Designing a minibinder for a poplar golgin

Our target is the RAB6-interacting golgin from Populus.

Target sequence: MFLKHVNWKPQPTQRNSLLCKQRVKVTMKRRRRINSTRRISAEMVEISKGQNQIRERQKEVGKKFKEIRKETEKLKRETDLISKQSAANQLRLDLMFQIVKARADNDSAKDALLTETLRELMAKTRIGEKASF

Starting binder: MSENEELLEIIEILKESTKQNREELEILYKIEEILSEEDDSESLEMIREQLDAVEVNIDANEKQIKKATKVLESS

Predicted structure:
């Protein structure tokens, strides 16, 4: 039998050198995989942070837009009220001019009618005050 | 219409309204002068109440323009 008649020992230096090279190669490959995984993990964390920041900014923009819309609708309602007040002012001015004209024409019946109409309109609407904004 | 276009339209309406209100004041002052030469204190009181109402409306317009401008600048 070959093994029994050969006084052979593996060379400790050659065998230890080969196993050391294999162990170093396996350790280096495993270390490269760990480093690559750590780099990918860090990249995933940065992506997640970026996504969270985008989501928070989107929320803040949405809140700001909603508030601007609310203020714009309030301004539209208040502008409508001012327009109604302006129309009432114009109606009363027109009556006042018609009264002056009726007096210039010596039309006392028209003067009396228009004056009563204006008196009633001003009593109804208390024109010295308006809604506060 | 966008929010900014609506705000600009509001501002334009209020500026035009203010111009018309100031023209109304000019007419009211002329009517007041005519009526002050007549011994009619009721008519003078009504004219002066109307002057105040128009001036209050001008003030409301100007305040509203400032509010709309602030919102426009923040949008």
């Amino acid at each position: 039998m070959f093994l029994k008649h050969v006084n052979w020992k593996p060379q400790p230096t050659q065998r230890n050198s080969l196993l050391c090279k294999q162990r170093v190669k396996v350790t280096m490959k495993r270390r490269r995989r760990i480093n690559s995984t750590r780099r990918i993990s860090a990249e995933m964390v940065e992506i997640s942070k970026g996504q969270n920041q985008i989501r928070e900014r989107q929320k803040e923009v949405g809140k700001k837009f909603k508030e601007i819309r609310k203020e714009t609708e309030k301004l539209k309602r208040e502008t409508d009220l001012i327009s109604k007040q302006s129309a009432a002012n114009q109606l009363r001015l027109d009556l006042m001019f018609q009264i002056v004209k009726a007096r210039a024409d010596n039309d006392s019946a028209k003067d009396a009618l228009l004056t009563e109409t204006l008196r009633e309109l001003m009593a109804k609407t208390r024109i010295g005050e308006k809604a506060s904004f | 219409m966008s929010e900014n276009e609506e705000l600009l339209e509001i501002i334009e309406i209020l500026k035009e309204s203010t111009k018309q209100n100031r023209e109304e004041l000019e007419i009211l002052y002329k009517i007041e002068e005519i009526l002050s030469e007549e011994d009619d204190s009721e008519s003078l009181e009504m004219i002066r109440e109307q002057l105040d109402a128009v001036e209050v409306n001008i003030d409301a317009n100007e305040k509203q323009i400032k509010k709309a401008t602030k919102v426009l600048e923040s949008s």

Every structure and binding effect you will meet here is a computed prediction, with no laboratory measurement behind it.

Under I31M, E42V and A53E in the binder, predicted binding is worse. M31 keeps isoleucine's contacts with the target's M96, F97 and V100 and adds L93, while E53 pairs with the target's K130. But valine cannot keep E42's salt bridge to the target's R119, a plausible cost. The starting design remains our template, the best so far.

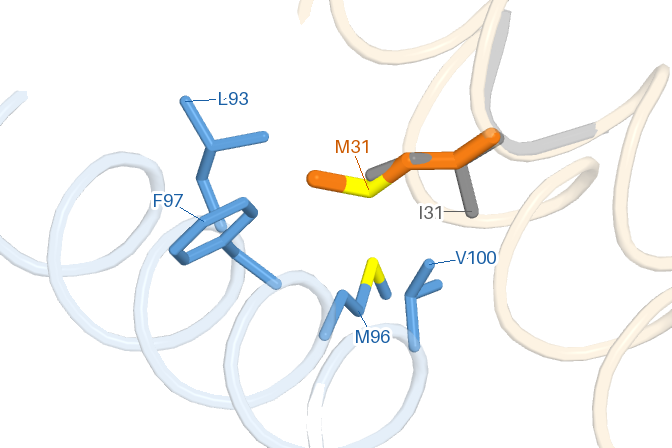
I31M beside the target's L93, M96, F97 and V100, with the old side chain gray, the new one orange and target residues blue. Dashes in these pictures mark polar contacts in a single prediction; a bond that most other predictions lack is treated as absent in the text.

According to the structural model, I10V, M46R and A68R sharply decrease binding, leaving no reliable placement of the binder. In the template, I10 rests on the target's K76, M46 covers its L118 and M122, and A68 grazes its L75. Arginines may suit those greasy surfaces poorly, but we cannot single out a cause.

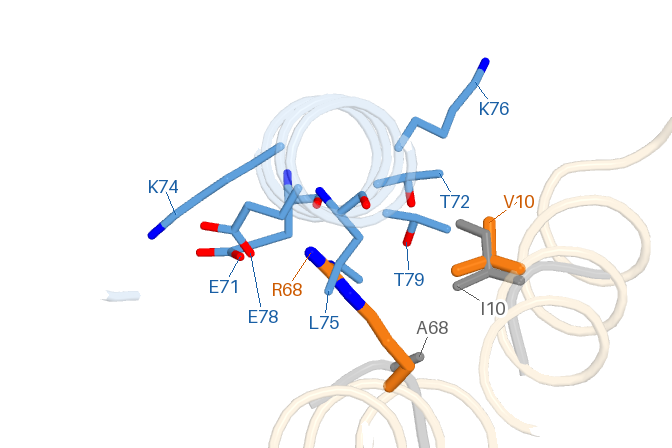
I10V and A68R, overlaid on the template's pose, near the target's L75, K76 and T79.

Under E38Q and S43Q, the interface is expected to become stronger. Q38 exchanges a salt bridge to the target's R103 for a hydrogen bond. Q43 gives up serine's bond to R103, reaching the target's I99 and hydrogen-bonding to its T115. The longer reach may help, though the substitutions are never tested apart. This mutant becomes the template.

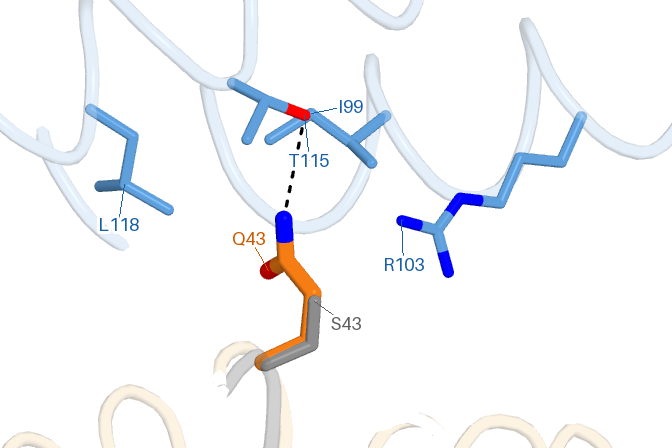
S43Q among the target's I99, R103, T115 and L118.

Under N21Y, E42R and K67Q, computed binding is far worse, and the binder's position becomes uncertain. The template's N21 just brushes the target's S86, and K67 lies against its L75. E42R turns the partner of the target's R119 into a like charge, so repulsion is one suspect, and tyrosine's bulk another.

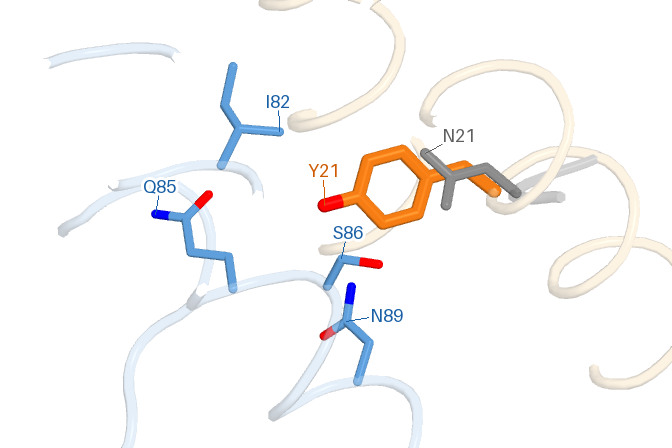
N21Y near the target's I82, Q85, S86 and N89.

According to the model, I10A and I27R greatly decrease binding. Alanine loses isoleucine's hold on the target's K76. R27 still meets the target's L93, but brings a charge to a hydrophobic patch. Either could be costly.

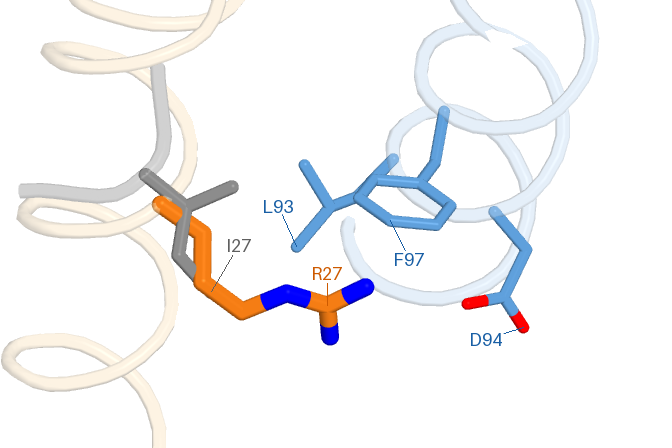
I27R beside the target's L93, D94 and F97.

Under E3N, L14Y and E24I, the predicted interface becomes much weaker. N3 keeps the hydrogen bond to the target's T72 but loses R69. Y14 adds hydrogen bonds to the target's T79 and reaches I82, while I24 stays on its L93. Farther along, binder I31 and I34 lose the target's F97 and V100, respectively. Perhaps the large ring shifts the whole helix.

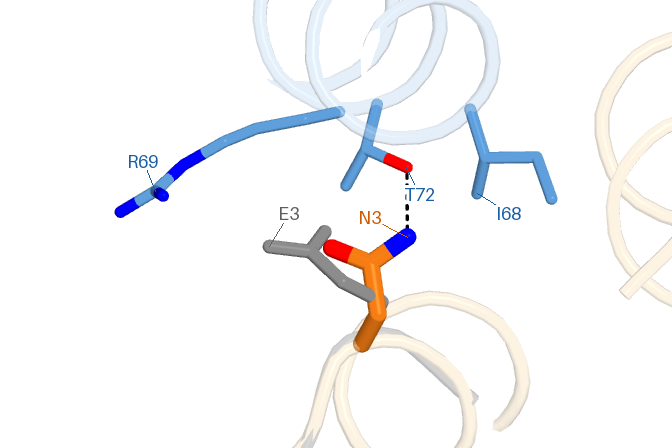
E3N near the target's I68, R69 and T72.

Under L7K, I10M and L14F, binding is predicted to be worse. K7 largely lets go of the target's T72, M10 moves from its K76 to L75, and F14 stays on its T79. Binder E3 also loses the target's R69 and T72, suggesting that the start of the first helix has loosened.

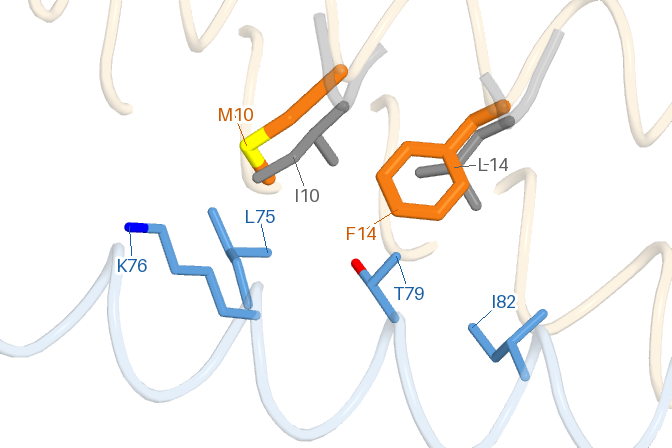
I10M and L14F against the target's L75, K76, T79 and I82.

According to the model, L14N, E24A and S74R increase binding. N14 replaces leucine's packing on the target's T79 with a hydrogen bond, a natural match for a hydroxyl group. A24 withdraws from the target's L93. R74 keeps serine's backbone bond to the target's K64 and adds a salt bridge to its E71. We cannot divide the credit, and all three enter the template.

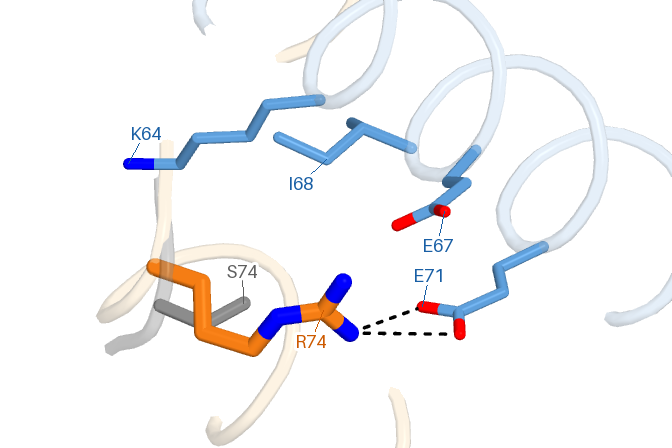
S74R beside the target's K64, E67, I68 and E71.

Under I10L and I27S, the modelled interface becomes neither stronger nor weaker. L10 keeps the target's L75 and K76 and picks up T79, which binder I13 releases. S27 stays on the target's L93 and also meets F97. These look like even trades, and we keep the template.

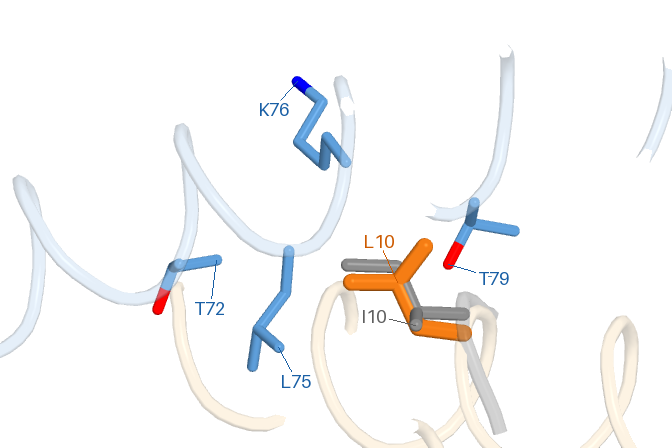
I10L among the target's T72, L75, K76 and T79.

Under Q64W, V71Y and S75D, predicted binding is far worse. W64 spreads over the target's L75, E78, T79 and I82 but loses glutamine's hydrogen bond to T79. Y71 extends from the target's E71 to I68 and L75, and D75 loses a faint contact with that I68. Notice that binder E3 and L7 both leave the target's T72: the rings may be displacing the neighboring helix.

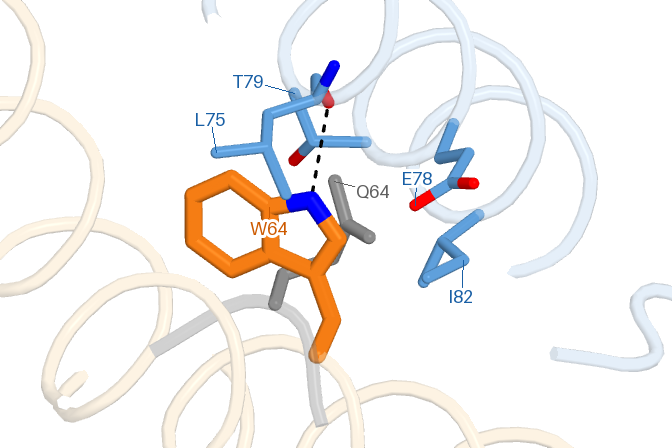
Q64W against the target's L75, E78, T79 and I82.

According to the model, I27S and A68I decrease binding. This time S27 leaves the target's L93 for F97. I68 presses on the target's L75, which alanine only grazed, and binder I10 loses that contact. Since I27S was tolerated alongside I10L, crowding at 68 is a reasonable, unproven explanation.

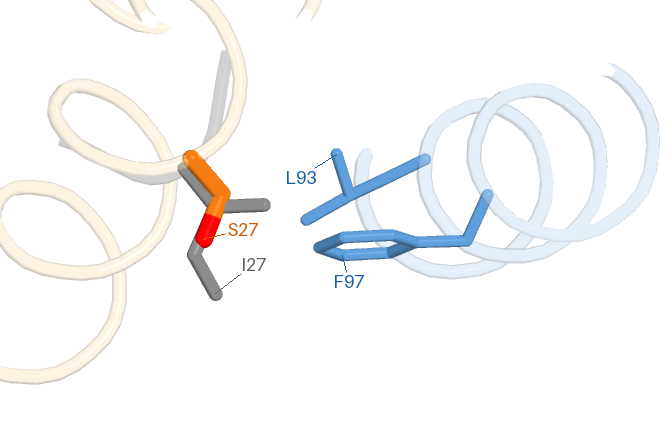
I27S near the target's L93 and F97.

Under D40N, E42D and E49K, the interface is expected to stay about as strong. N40 and K49 give up salt bridges to the target's R103 and R126, while D42 preserves the one to its R119. Binder Q43 finds hydrogen bonds to the target's R103 and D111, which may compensate. The template stands.

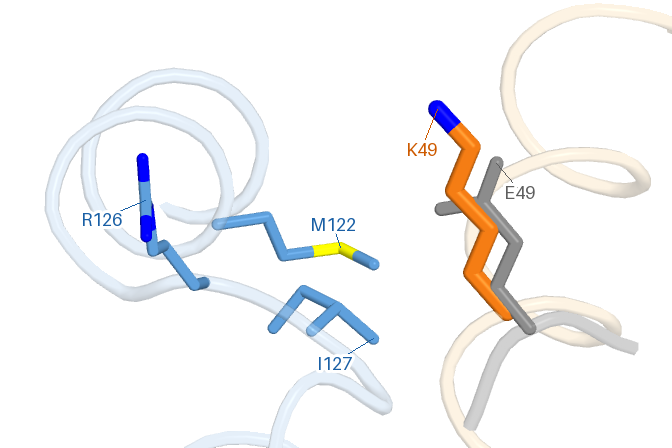
E49K beside the target's M122, R126 and I127.

Under E3V, Q50L and Q64A, computed binding is essentially unaffected. V3 loses the hydrogen bond to the target's T72, and A64 those to its L75 backbone and T79. L50 swaps bonds to the target's N89 and R92 for packing across N89, R92, L93 and M96. Hydrophobic contact may offset the losses, but we have no gain to carry forward.

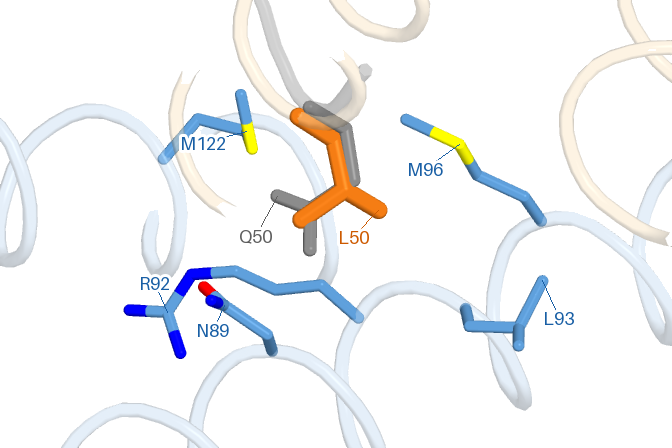
Q50L among the target's N89, R92, L93 and M96.

According to the model, L35W and V54T leave binding about the same. Where leucine skimmed the target's V100 and R103, tryptophan lies across M96, I99 and V100. However, binder I31, I34 and Q43 each lose contact in that region, and T54 eases off the target's N89. The ring seems to take over its neighbors' work, and the template stays.

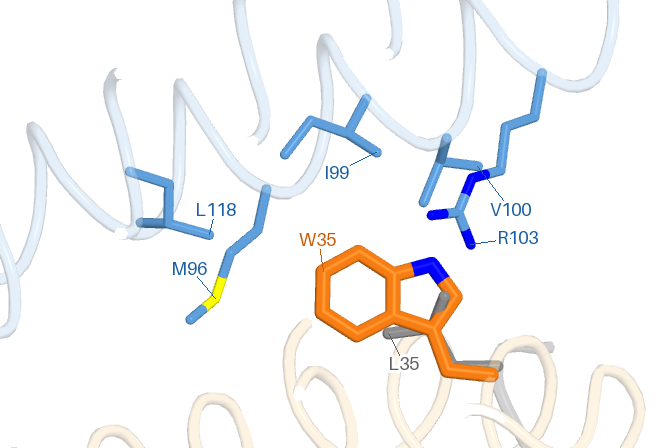
L35W beside the target's M96, I99, V100 and R103.

Under I10L, I47V and R74K, the predicted interface keeps roughly its strength. L10 again adds the target's T79, and the smaller V47 still reaches its M96. K74 loses the bonds to the target's K64 and E71, so these may matter less than they appear to. We keep the template.

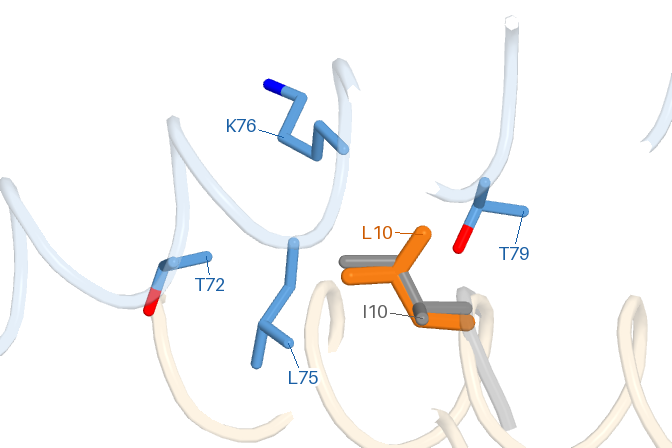
I10L near the target's L75, K76 and T79.

Under M46F and Q50L, modelled binding is about unchanged. F46 covers the target's L118, R119 and M122, as methionine does, and L50 again trades hydrogen bonds for packing. Both sites seem to accept hydrophobic replacements, though neither substitution is adopted.

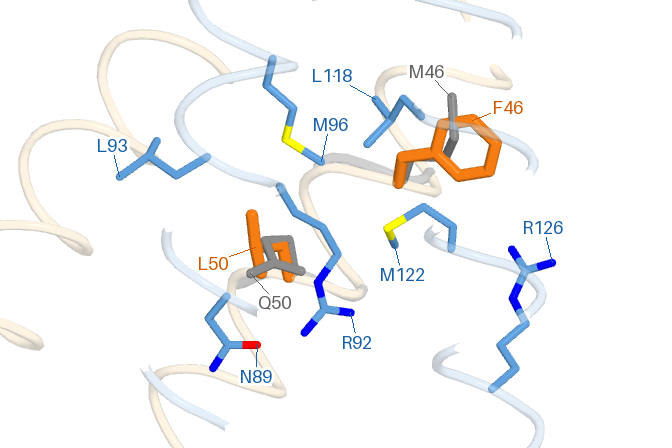
Q50L and M46F facing the target's R92, M96, L118 and M122.

According to the model, L35N, Q43R and R74K make little difference to binding. N35 touches the target as lightly as leucine, and here K74 retains arginine's bonds. R43 loses the target's I99, keeps T115 and pairs with D111, but sits near the positive R103. Attraction and repulsion may cancel, and the template remains.

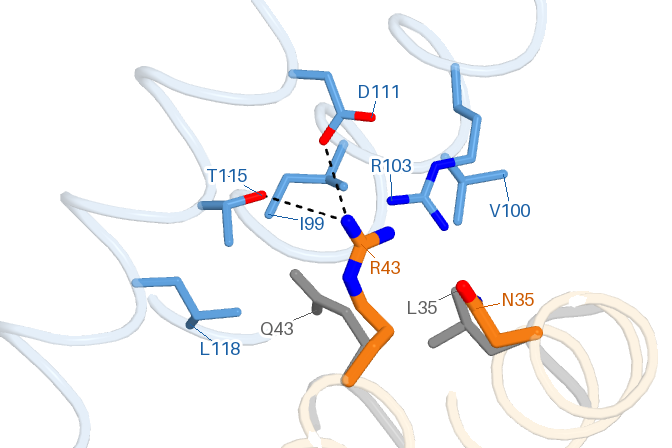
Q43R and L35N near the target's R103, D111 and T115.

Our best design, then, carries L14N, E24A, E38Q, S43Q and S74R. It is predicted to bind better than the start, with a confidently modelled interface.

Final binder: MSENEELLEIIEINKESTKQNREALEILYKIEEILSEQDDSEQLEMIREQLDAVEVNIDANEKQIKKATKVLERS

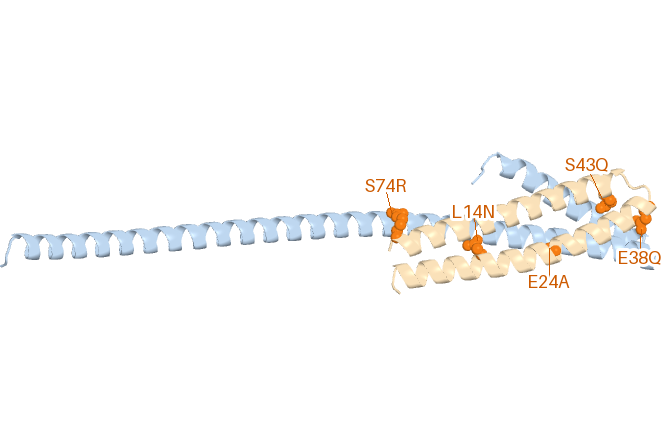
The final complex, with the target pale blue, the binder pale orange and side chains changed from the start as orange spheres.

So what does this target want? The predictions favor a hydrophobic core, with binder I27, L28, I31, I34 and I47 covering the target's L93, M96, F97 and V100. They favor methionine or phenylalanine at binder 46, against the target's L118 and M122, and leucine at 7 with isoleucine or leucine at 10, along the target's T72 to K76.

Around these, they favor polar partners: binder N14 for the target's T79, Q38 for its R103, Q43 for its T115, an acid at 42 for its R119, and a basic residue at 74 near its E71. Binder 50 takes glutamine or leucine, and 35 is permissive.

Mutants fare worse in the predictions when they shrink binder 10, remove the acid at 42, put positive charges at 7, 27 or 46, or add bulk at 14, 21, 64, 68 or 71. Those substitutions all came in combinations, so treat each warning as an inference. And be wary of a large side chain whose new contacts come at its neighbors' expense.